# Side-chain recognition between an antibody Fv and a bacteriophage protein

The antibody Fv covered a mostly helical surface of its target, a bacteriophage protein from Pseudomonadota. On this surface, aromatic and aliphatic side chains lay beside a pair of arginines, with acidic residues around them. Every structure and binding outcome described here was computed, and none was measured.

Target sequence: MNNEKEIRWVGSSYDDILEFPAEARREAGFQLGRLQVGLDPEDWKPFDDLGPGVREVRIRDARGIYRVMYVAKFEEAIYVLHCFQKQTQATSKQDKEVTAVRYRAIVRERKAQT

Starting design: VH: QVQLVQSGAEVKKPGASVKVSCKGSGYIFKRGDIHWVRQAPGQRLEWIGEINPRIGEAYYNQKFKGRVTLTVDISASTAYMELSSLRSEDTAVYYCARENESRFFYVILDVWGQGTLVTVSS VL: DVVMTQSPLSLPVTPGEPASISCRSSQSLVSPYYGTGFNWYLQKPGQSPQLLIYGVSNRFSGVPDRFSGSGSGTDFTLKISRVEAEDVGVYYCMQLLNQVITFGQGTKVEIK

In silico complex, binder last:
């Protein structure tokens, strides 16, 4: 029935998004649903320095600013790499590193399966 | 199989409190919010609130704020709703329902408890 | 709070015939941040509510294709293309705007 692209949650990203305030979690779910049917999120920023095709979904909430890092260029799935609340205007070094590490792990796993 | 099983019917006097339990099984309890909804005789469904079992954070319908407390016991896979200062208009069937974990935005309440009748009479 | 108004409140039907239920919200349910949170539930006699349609038009798993949902903004419709005896019960619309959930009054569907 459904031609939706699969979402694969990397590391703790699924459990992390479940800790977002409910409204932010639900907006994130809506934006990821857009990706599953081939649309872009409504508000996103590229982060190619963390990995080719890595992007950030931008979510505002009364309790803070939330981000979902993902890559959707691979045929088999949308990979959600990292979900977090921004503590400052800029994405922290720690959050960038988590994203980059998980991106590299996916690329290594995909190569090992060829 | 996914189930929510609620505690049994209660009869209370005005001014008392009631605590209804909702035990989940067949799924990872901490991954879906538990919602509470009541239905007074002949009335529509009325949302009371929800609780995120992972972090214990609750959101309340303002109509009930100050009288309702939602809690969870993760180790027992059980959610609780406590309603205080009961009035006769609180007579209703109280349901718990889980939010489906795969479609966050839509607030899909895909599994409901059997309901708990709370009767408040003088 | 957003008030949800269903019509009709009572709907006697003949099996095999189509049925249609309207739900109107007191304000637009379109969020600038996350689309339209609008669902349909059925409460069969003596049972807890069960989900039929989520996100205006998406059938939940196991729901027969004779059920369809449509609408936008403030006006929403549930249609049953050919009513069956098992479809009797009370149908509720539900909305989620700004973390506040409200339900319609219900539409009681029963066999003539």
């Amino acid at each position: 029935m459904n031609n939706e692209k699969e979402i694969r949650w990397v590391g703790s990203s699924y459990d992390d998004i479940l800790e977002f305030p409910a409204e932010a979690r639900r907006e994130a779910g809506f934006q990821l649903g857009r990706l599953q049917v081939g649309l872009d999120p409504e508000d996103w920023k590229p982060f190619d320095d963390l990995g080719p095709g890595v992007r950030e979904v931008r979510i505002r909430d009364a309790r803070g600013i939330y981000r979902v890092m993902y890559v959707a260029k691979f045929e088999e799935a949308i990979y959600v790499l990292h979900c977090f609340q921004k503590q400052t205007q800029a994405t922290s070094k720690q959050d960038k590193e988590v994203t980059a590490v998980r991106y590299r792990a996916i690329v290594r796993e995909r190569k090992a399966q060829t | 199989q996914v189930q929510l099983v609620q505690s049994g019917a209660e009869v209370k006097k005005p001014g008392a409190s009631v605590k209804v339990s909702c035990k989940g099984s067949g799924y990872i309890f901490k991954r879906g919010d538990i919602h509470w909804v009541r239905q007074a005789p002949g009335q529509r469904l009325e949302w009371i609130g929800e609780i995120n079992p992972r972090i214990g954070e609750a959101y309340y319908n303002q109509k009930f704020k100050g009288r309702v407390t939602l809690t969870v016991d993760i180790s027992a896979s059980t959610a609780y709703m406590e309603l205080s200062s009961l009035r006769s208009e609180d007579t209703a069937v109280y349901y718990c329902a889980r939010e489906n974990e795969s479609r966050f935005f839509y607030v899909i309440l895909d599994v409901w408890g059997q309901g708990t009748l709370v009767t408040v009479s003088s | 709070d957003v008030v949800m108004t269903q019509s009709p409140l009572s709907l006697p039907v003949t099996p095999g015939e189509p049925a249609s239920i309207s739900c109107r919200s007191s304000q637009s349910l379109v969020s600038p941040y996350y689309g339209t949170g609008f669902n349909w539930y059925l409460q069969k006699p003596g049972q807890s509510p069960q989900l039929l349609i989520y996100g205006v038009s998406n059938r939940f798993s196991g729901v027969p294709d004779r059920f369809s949902g449509s609408g936008s903004g403030t006006d929403f419709t549930l249609k049953i293309s050919r009513v069956e005896a098992e479809d009797v019960g009370v149908y509720y619309c539900m909305q989620l705007l700004n973390q506040v959930i409200t339900f319609g009054q219900g539409t009681k569907v029963e066999i003539k």

Numbering runs sequentially along each chain. Binder residues carry the prefix VH or VL, and unprefixed residues belong to the target. Each trial was compared with the baseline, the best design up to that point.

## 1. VH E101H

VH E101, in CDR-H3, hydrogen-bonded through its backbone to Y14. Relative to the starting design, histidine was predicted to strengthen the association, and it entered the baseline. The ring lay against L18 and R25, and this added packing probably outweighed the loss of the hydrogen bond.

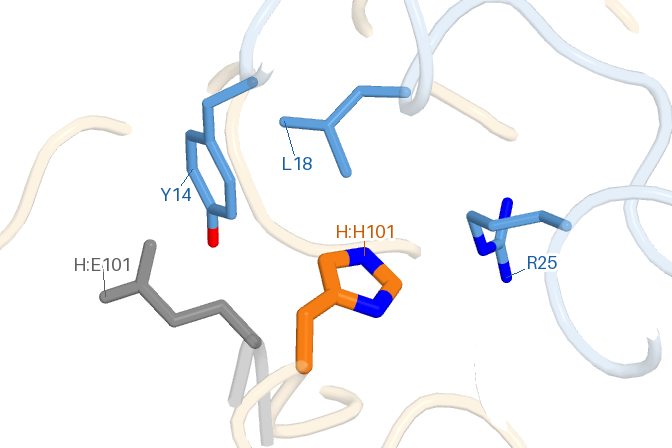
VH E101H beside Y14, L18 and R25, with the old side chain gray, the new one orange and target residues blue. Here and below, any dashes link polar atoms that lie close in one sampled model; the text counts only contacts that most of the models share.

## 2. VH I55N + VH Y59D

In CDR-H2, VH I55 rested on E19, while VH Y59 packed against A22 and hydrogen-bonded to its backbone and to R63. The variant showed a loss of predicted affinity and was set aside. The aspartate formed a salt bridge with R63 but gave up A22, and the asparagine only grazed E19. The new charge pair apparently could not replace the lost contacts, although neither change was tested alone.

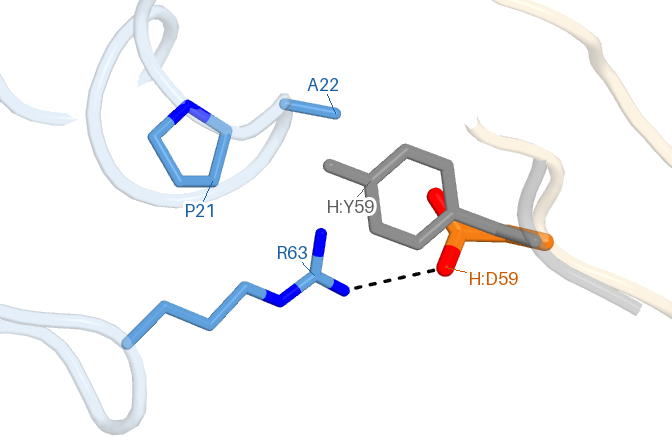
VH Y59D with P21, A22 and R63.

## 3. VH E99D

VH E99, in CDR-H3, formed salt bridges with both R25 and R26. With aspartate in its place, the Fv was predicted to be a far looser partner, so glutamate stayed. The new residue could not be placed reliably. A side chain shorter by one methylene may have struggled to reach the arginines, despite carrying the same charge.

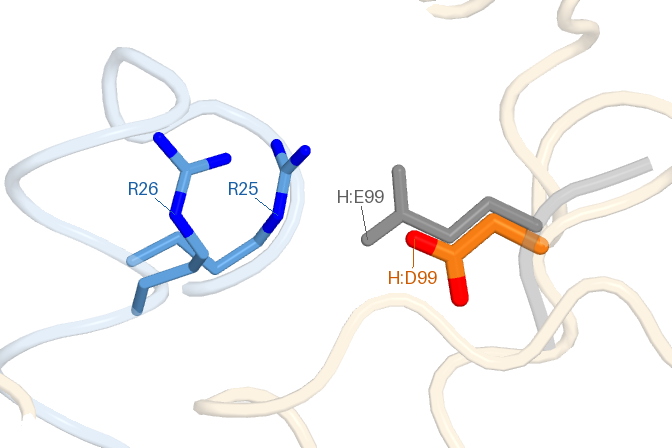
VH E99D with R25 and R26.

## 4. VL Y34F

VL Y34, in CDR-L1, only brushed F30 in the baseline model. The computed verdict on removing its hydroxyl was neutral, and tyrosine was retained. Phenylalanine settled against E27, a contact that apparently offered no net advantage.

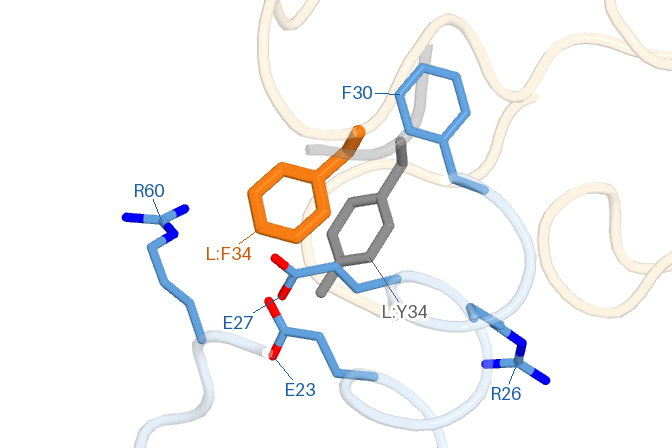
VL Y34F with E23, R26, E27 and F30.

## 5. VH F104L

VH F104, in CDR-H3, sat among W9, Y14, I17, L18, R25 and G29. Predicted affinity rose sharply with leucine, which was carried forward. Leucine kept W9, I17, R25 and G29 but released Y14 and L18, while VH H101 gained a backbone hydrogen bond to Y14. The smaller hydrophobic residue may have relieved crowding and let the loop settle, even though it touched less of the target.

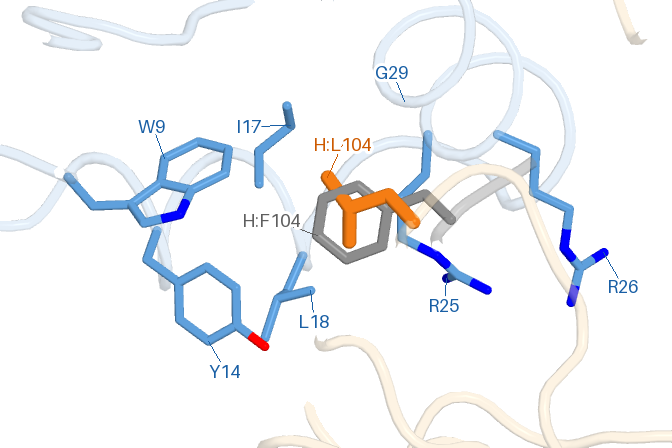
VH F104L among W9, Y14, I17, L18, R25 and G29.

## 6. VL Y33N

VL Y33, in CDR-L1, made glancing contact with E27, F30 and E42. With asparagine, the Fv was predicted to bind about as well as before, and the baseline stood. The new side chain skimmed F30 and E42, and the ring had probably contributed little in this setting.

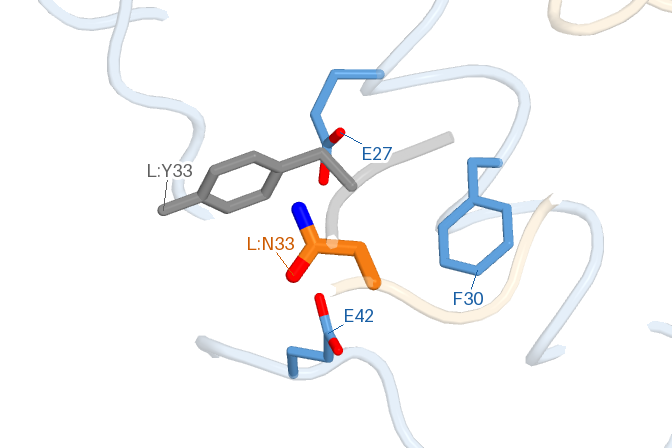
VL Y33N with E27, F30 and E42.

## 7. VH H101W

VH H101 packed against L18 and R25 and made the backbone hydrogen bond to Y14. Relative to the baseline, tryptophan greatly weakened the modelled association and was dropped. It still met L18 and R25, but the hydrogen bond disappeared. The bulkier indole may have pushed the loop out of position.

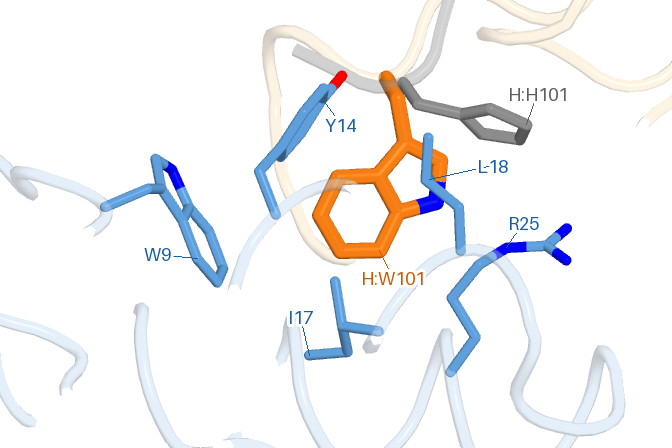
VH H101W with W9, Y14, I17, L18 and R25.

## 8. VH Y59W

VH Y59 lay against A22 and hydrogen-bonded to its backbone. The tryptophan variant lost predicted affinity, so tyrosine remained. Tryptophan found no lasting contact with the target, suggesting that the site depended on the shape and hydroxyl of tyrosine more than on aromatic character alone.

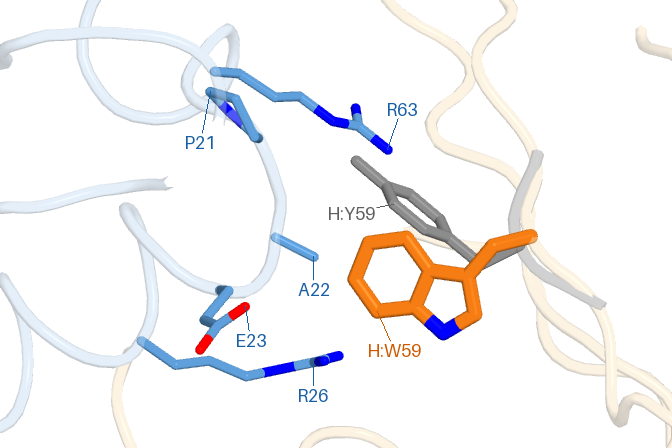
VH Y59W with P21, A22, E23 and R63.

## 9. VH I55N + VH F105V

VH I55 rested on E19, and VH F105, in CDR-H3, covered G29 and F30. With both replaced, the Fv was predicted to be an essentially unchanged partner, and neither change was kept. Valine preserved both contacts, whereas asparagine scarcely reached E19. Elsewhere, VL Q99 gained packing on A22 and a backbone hydrogen bond to E23, while VH E50 lost its salt bridge with R26. Gains and losses may have cancelled.

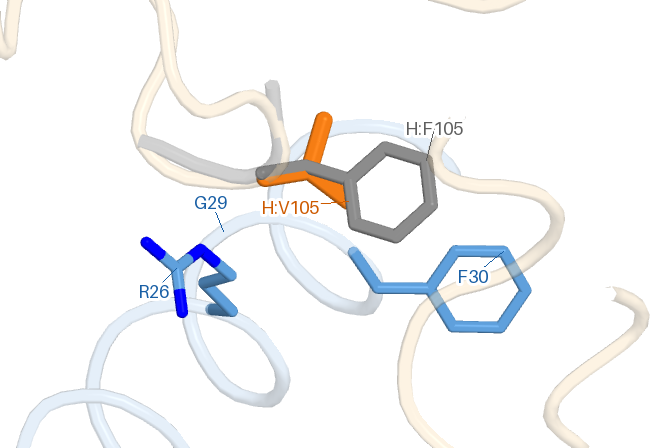
VH F105V with R26, G29 and F30.

## 10. VH R103I + VH F105P

Within CDR-H3, VH R103 formed a salt bridge with E4, and VH F105 lay over G29 and F30. The pair of changes was computed to be detrimental and was discarded. Proline kept the packing, but isoleucine had no stable partner. VH H101 lost its hydrogen bond to Y14, although VH Y59 gained contact with R63. The missing charge, the backbone constraint of proline or both could have been responsible.

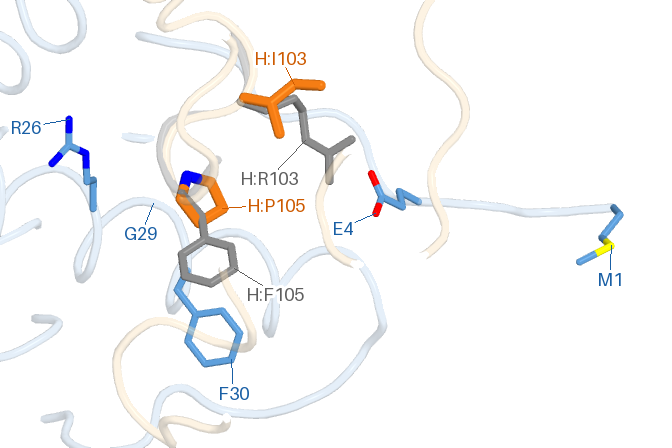
VH R103I + VH F105P with E4, R26, G29 and F30.

## 11. VH E50Q

VH E50, in CDR-H2, formed a salt bridge with R26. Predicted affinity stayed about level with the neutral amide, and the baseline was unchanged. Glutamine lightly touched A22 and R25, and VH E99 also lost its bridge to R26. The contacts did not explain why these losses cost so little.

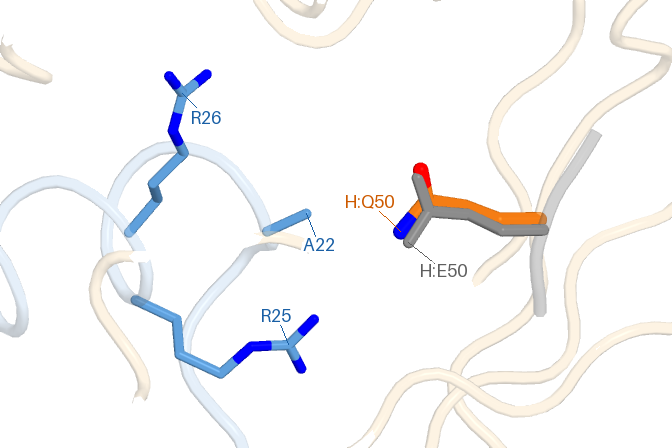
VH E50Q with A22, R25 and R26.

## 12. VL N58D

VL N58, in CDR-L2, had no persistent contact with the target. With aspartate, modelled binding ended up much as before, so the change was not adopted. The new residue touched M1, but a contact with a possibly mobile chain end may have been worth little.

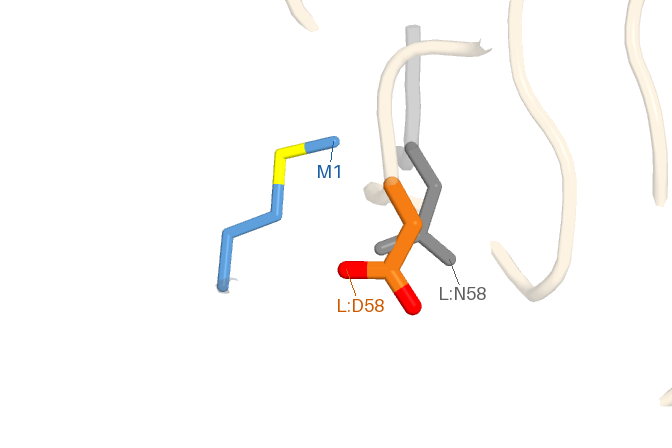
VL N58D with M1.

## 13. VH F105L

VH F105 spanned G29 and F30. Relative to the baseline, leucine greatly weakened the predicted association and was rejected. It held F30 but lost G29. Glycine leaves the helix backbone exposed, and leucine may have been poorly shaped to lie against it. Reduced size alone seemed an unlikely cause, since the valine variant of trial 9 had kept that contact and held level.

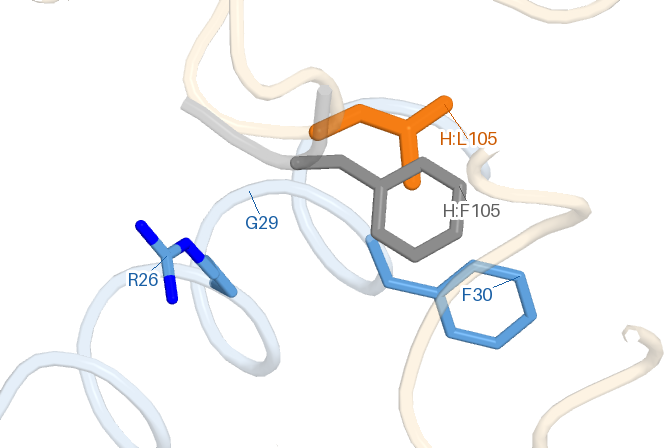
VH F105L with R26, G29 and F30.

## 14. VL Q99N

VL Q99, in CDR-L3, leaned on E23 and hydrogen-bonded to R26. The asparagine variant roughly matched the baseline in predicted affinity and was not carried forward. Both interactions survived, so the shorter amide apparently had enough reach.

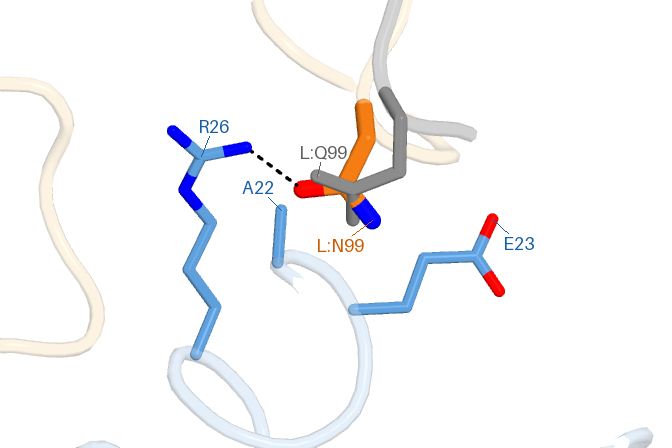
VL Q99N with A22, E23 and R26.

## 15. VH Y59T + VH H101E

VH Y59 engaged A22 and its backbone, while VH H101 contacted Y14, L18 and R25. With threonine introduced and the original glutamate restored, the Fv was predicted to be a much looser partner, and the baseline stood. Threonine made no steady contact, and glutamate kept only the backbone hydrogen bond to Y14. Both losses of packing plausibly mattered, as trials 1 and 8 suggested, but their shares could not be separated.

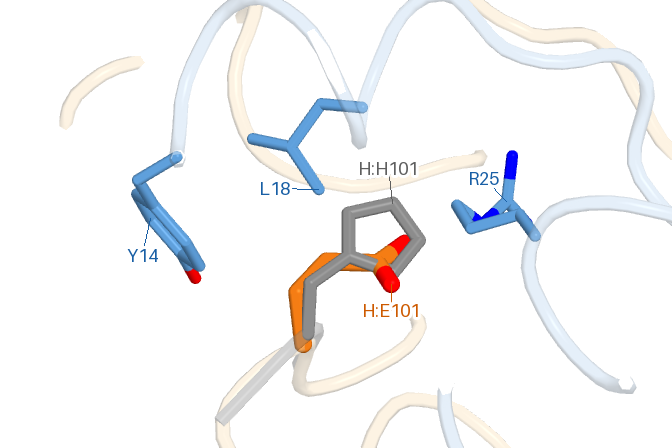
VH H101E with Y14, L18 and R25.

## 16. VH F105A + VL Y34G

VH F105 covered G29 and F30. In this baseline, VL Y34 lay against E23, R26 and E27 and hydrogen-bonded to the E23 backbone. Removing both rings was computed to be beneficial, and both changes were kept. Alanine still met G29 and F30, glycine only grazed F30, and VH E57 gained packing on R63. Less bulk may have let the Fv seat more comfortably, but neither change could be credited alone.

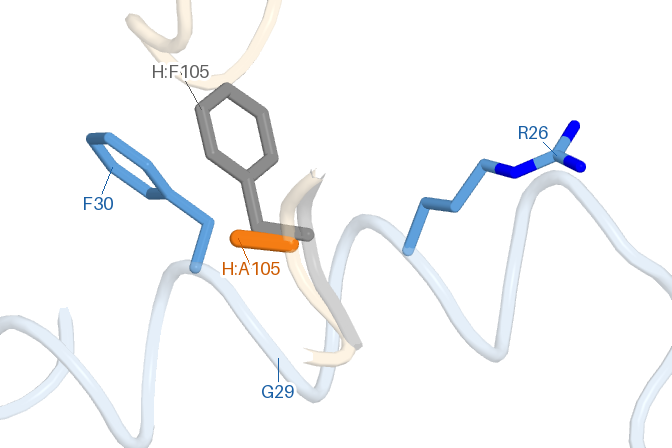
VH F105A with R26, G29 and F30.

## The resulting design

The best design combined VH E101H + VH F104L + VH F105A + VL Y34G. Its predicted binding was far better than that of the start, and its interface was modelled with confidence.

Final sequence: VH: QVQLVQSGAEVKKPGASVKVSCKGSGYIFKRGDIHWVRQAPGQRLEWIGEINPRIGEAYYNQKFKGRVTLTVDISASTAYMELSSLRSEDTAVYYCARENHSRLAYVILDVWGQGTLVTVSS VL: DVVMTQSPLSLPVTPGEPASISCRSSQSLVSPYGGTGFNWYLQKPGQSPQLLIYGVSNRFSGVPDRFSGSGSGTDFTLKISRVEAEDVGVYYCMQLLNQVITFGQGTKVEIK

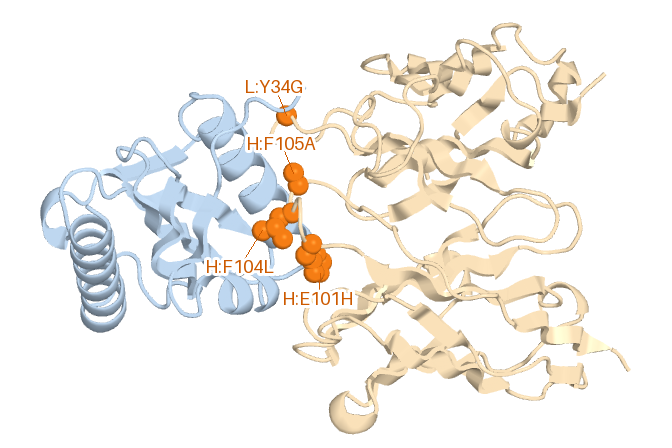
The whole final complex, with the target pale blue, the binder pale orange and side chains that differ from the start as orange spheres.

## What the target wants from a binder

The predictions favored a closely fitted CDR-H3, with glutamate at VH 99 to reach R25 and R26, histidine at VH 101 against L18 and R25, and leucine at VH 104 beside W9 and I17. At VH 105 they favored a residue meeting both G29 and F30, with alanine doing best when accompanied by glycine at VL 34. In CDR-H2, they favored tyrosine at VH 59, hydrogen-bonded to the A22 backbone.

Salt bridges surrounded this core, linking VH R31 and VH R54 to D15, VH D33 to R25, VH E57 to R63 and VH R103 to E4, though none was tested alone. VH 50 and the light-chain positions that were changed singly tolerated the replacements tried.

The predictions argued against a shorter acid at VH 99, tryptophan at VH 59 or VH 101, leucine at VH 105, and the pair VH R103I + VH F105P. On this surface, suitable reach and shape appeared to matter more than bulk.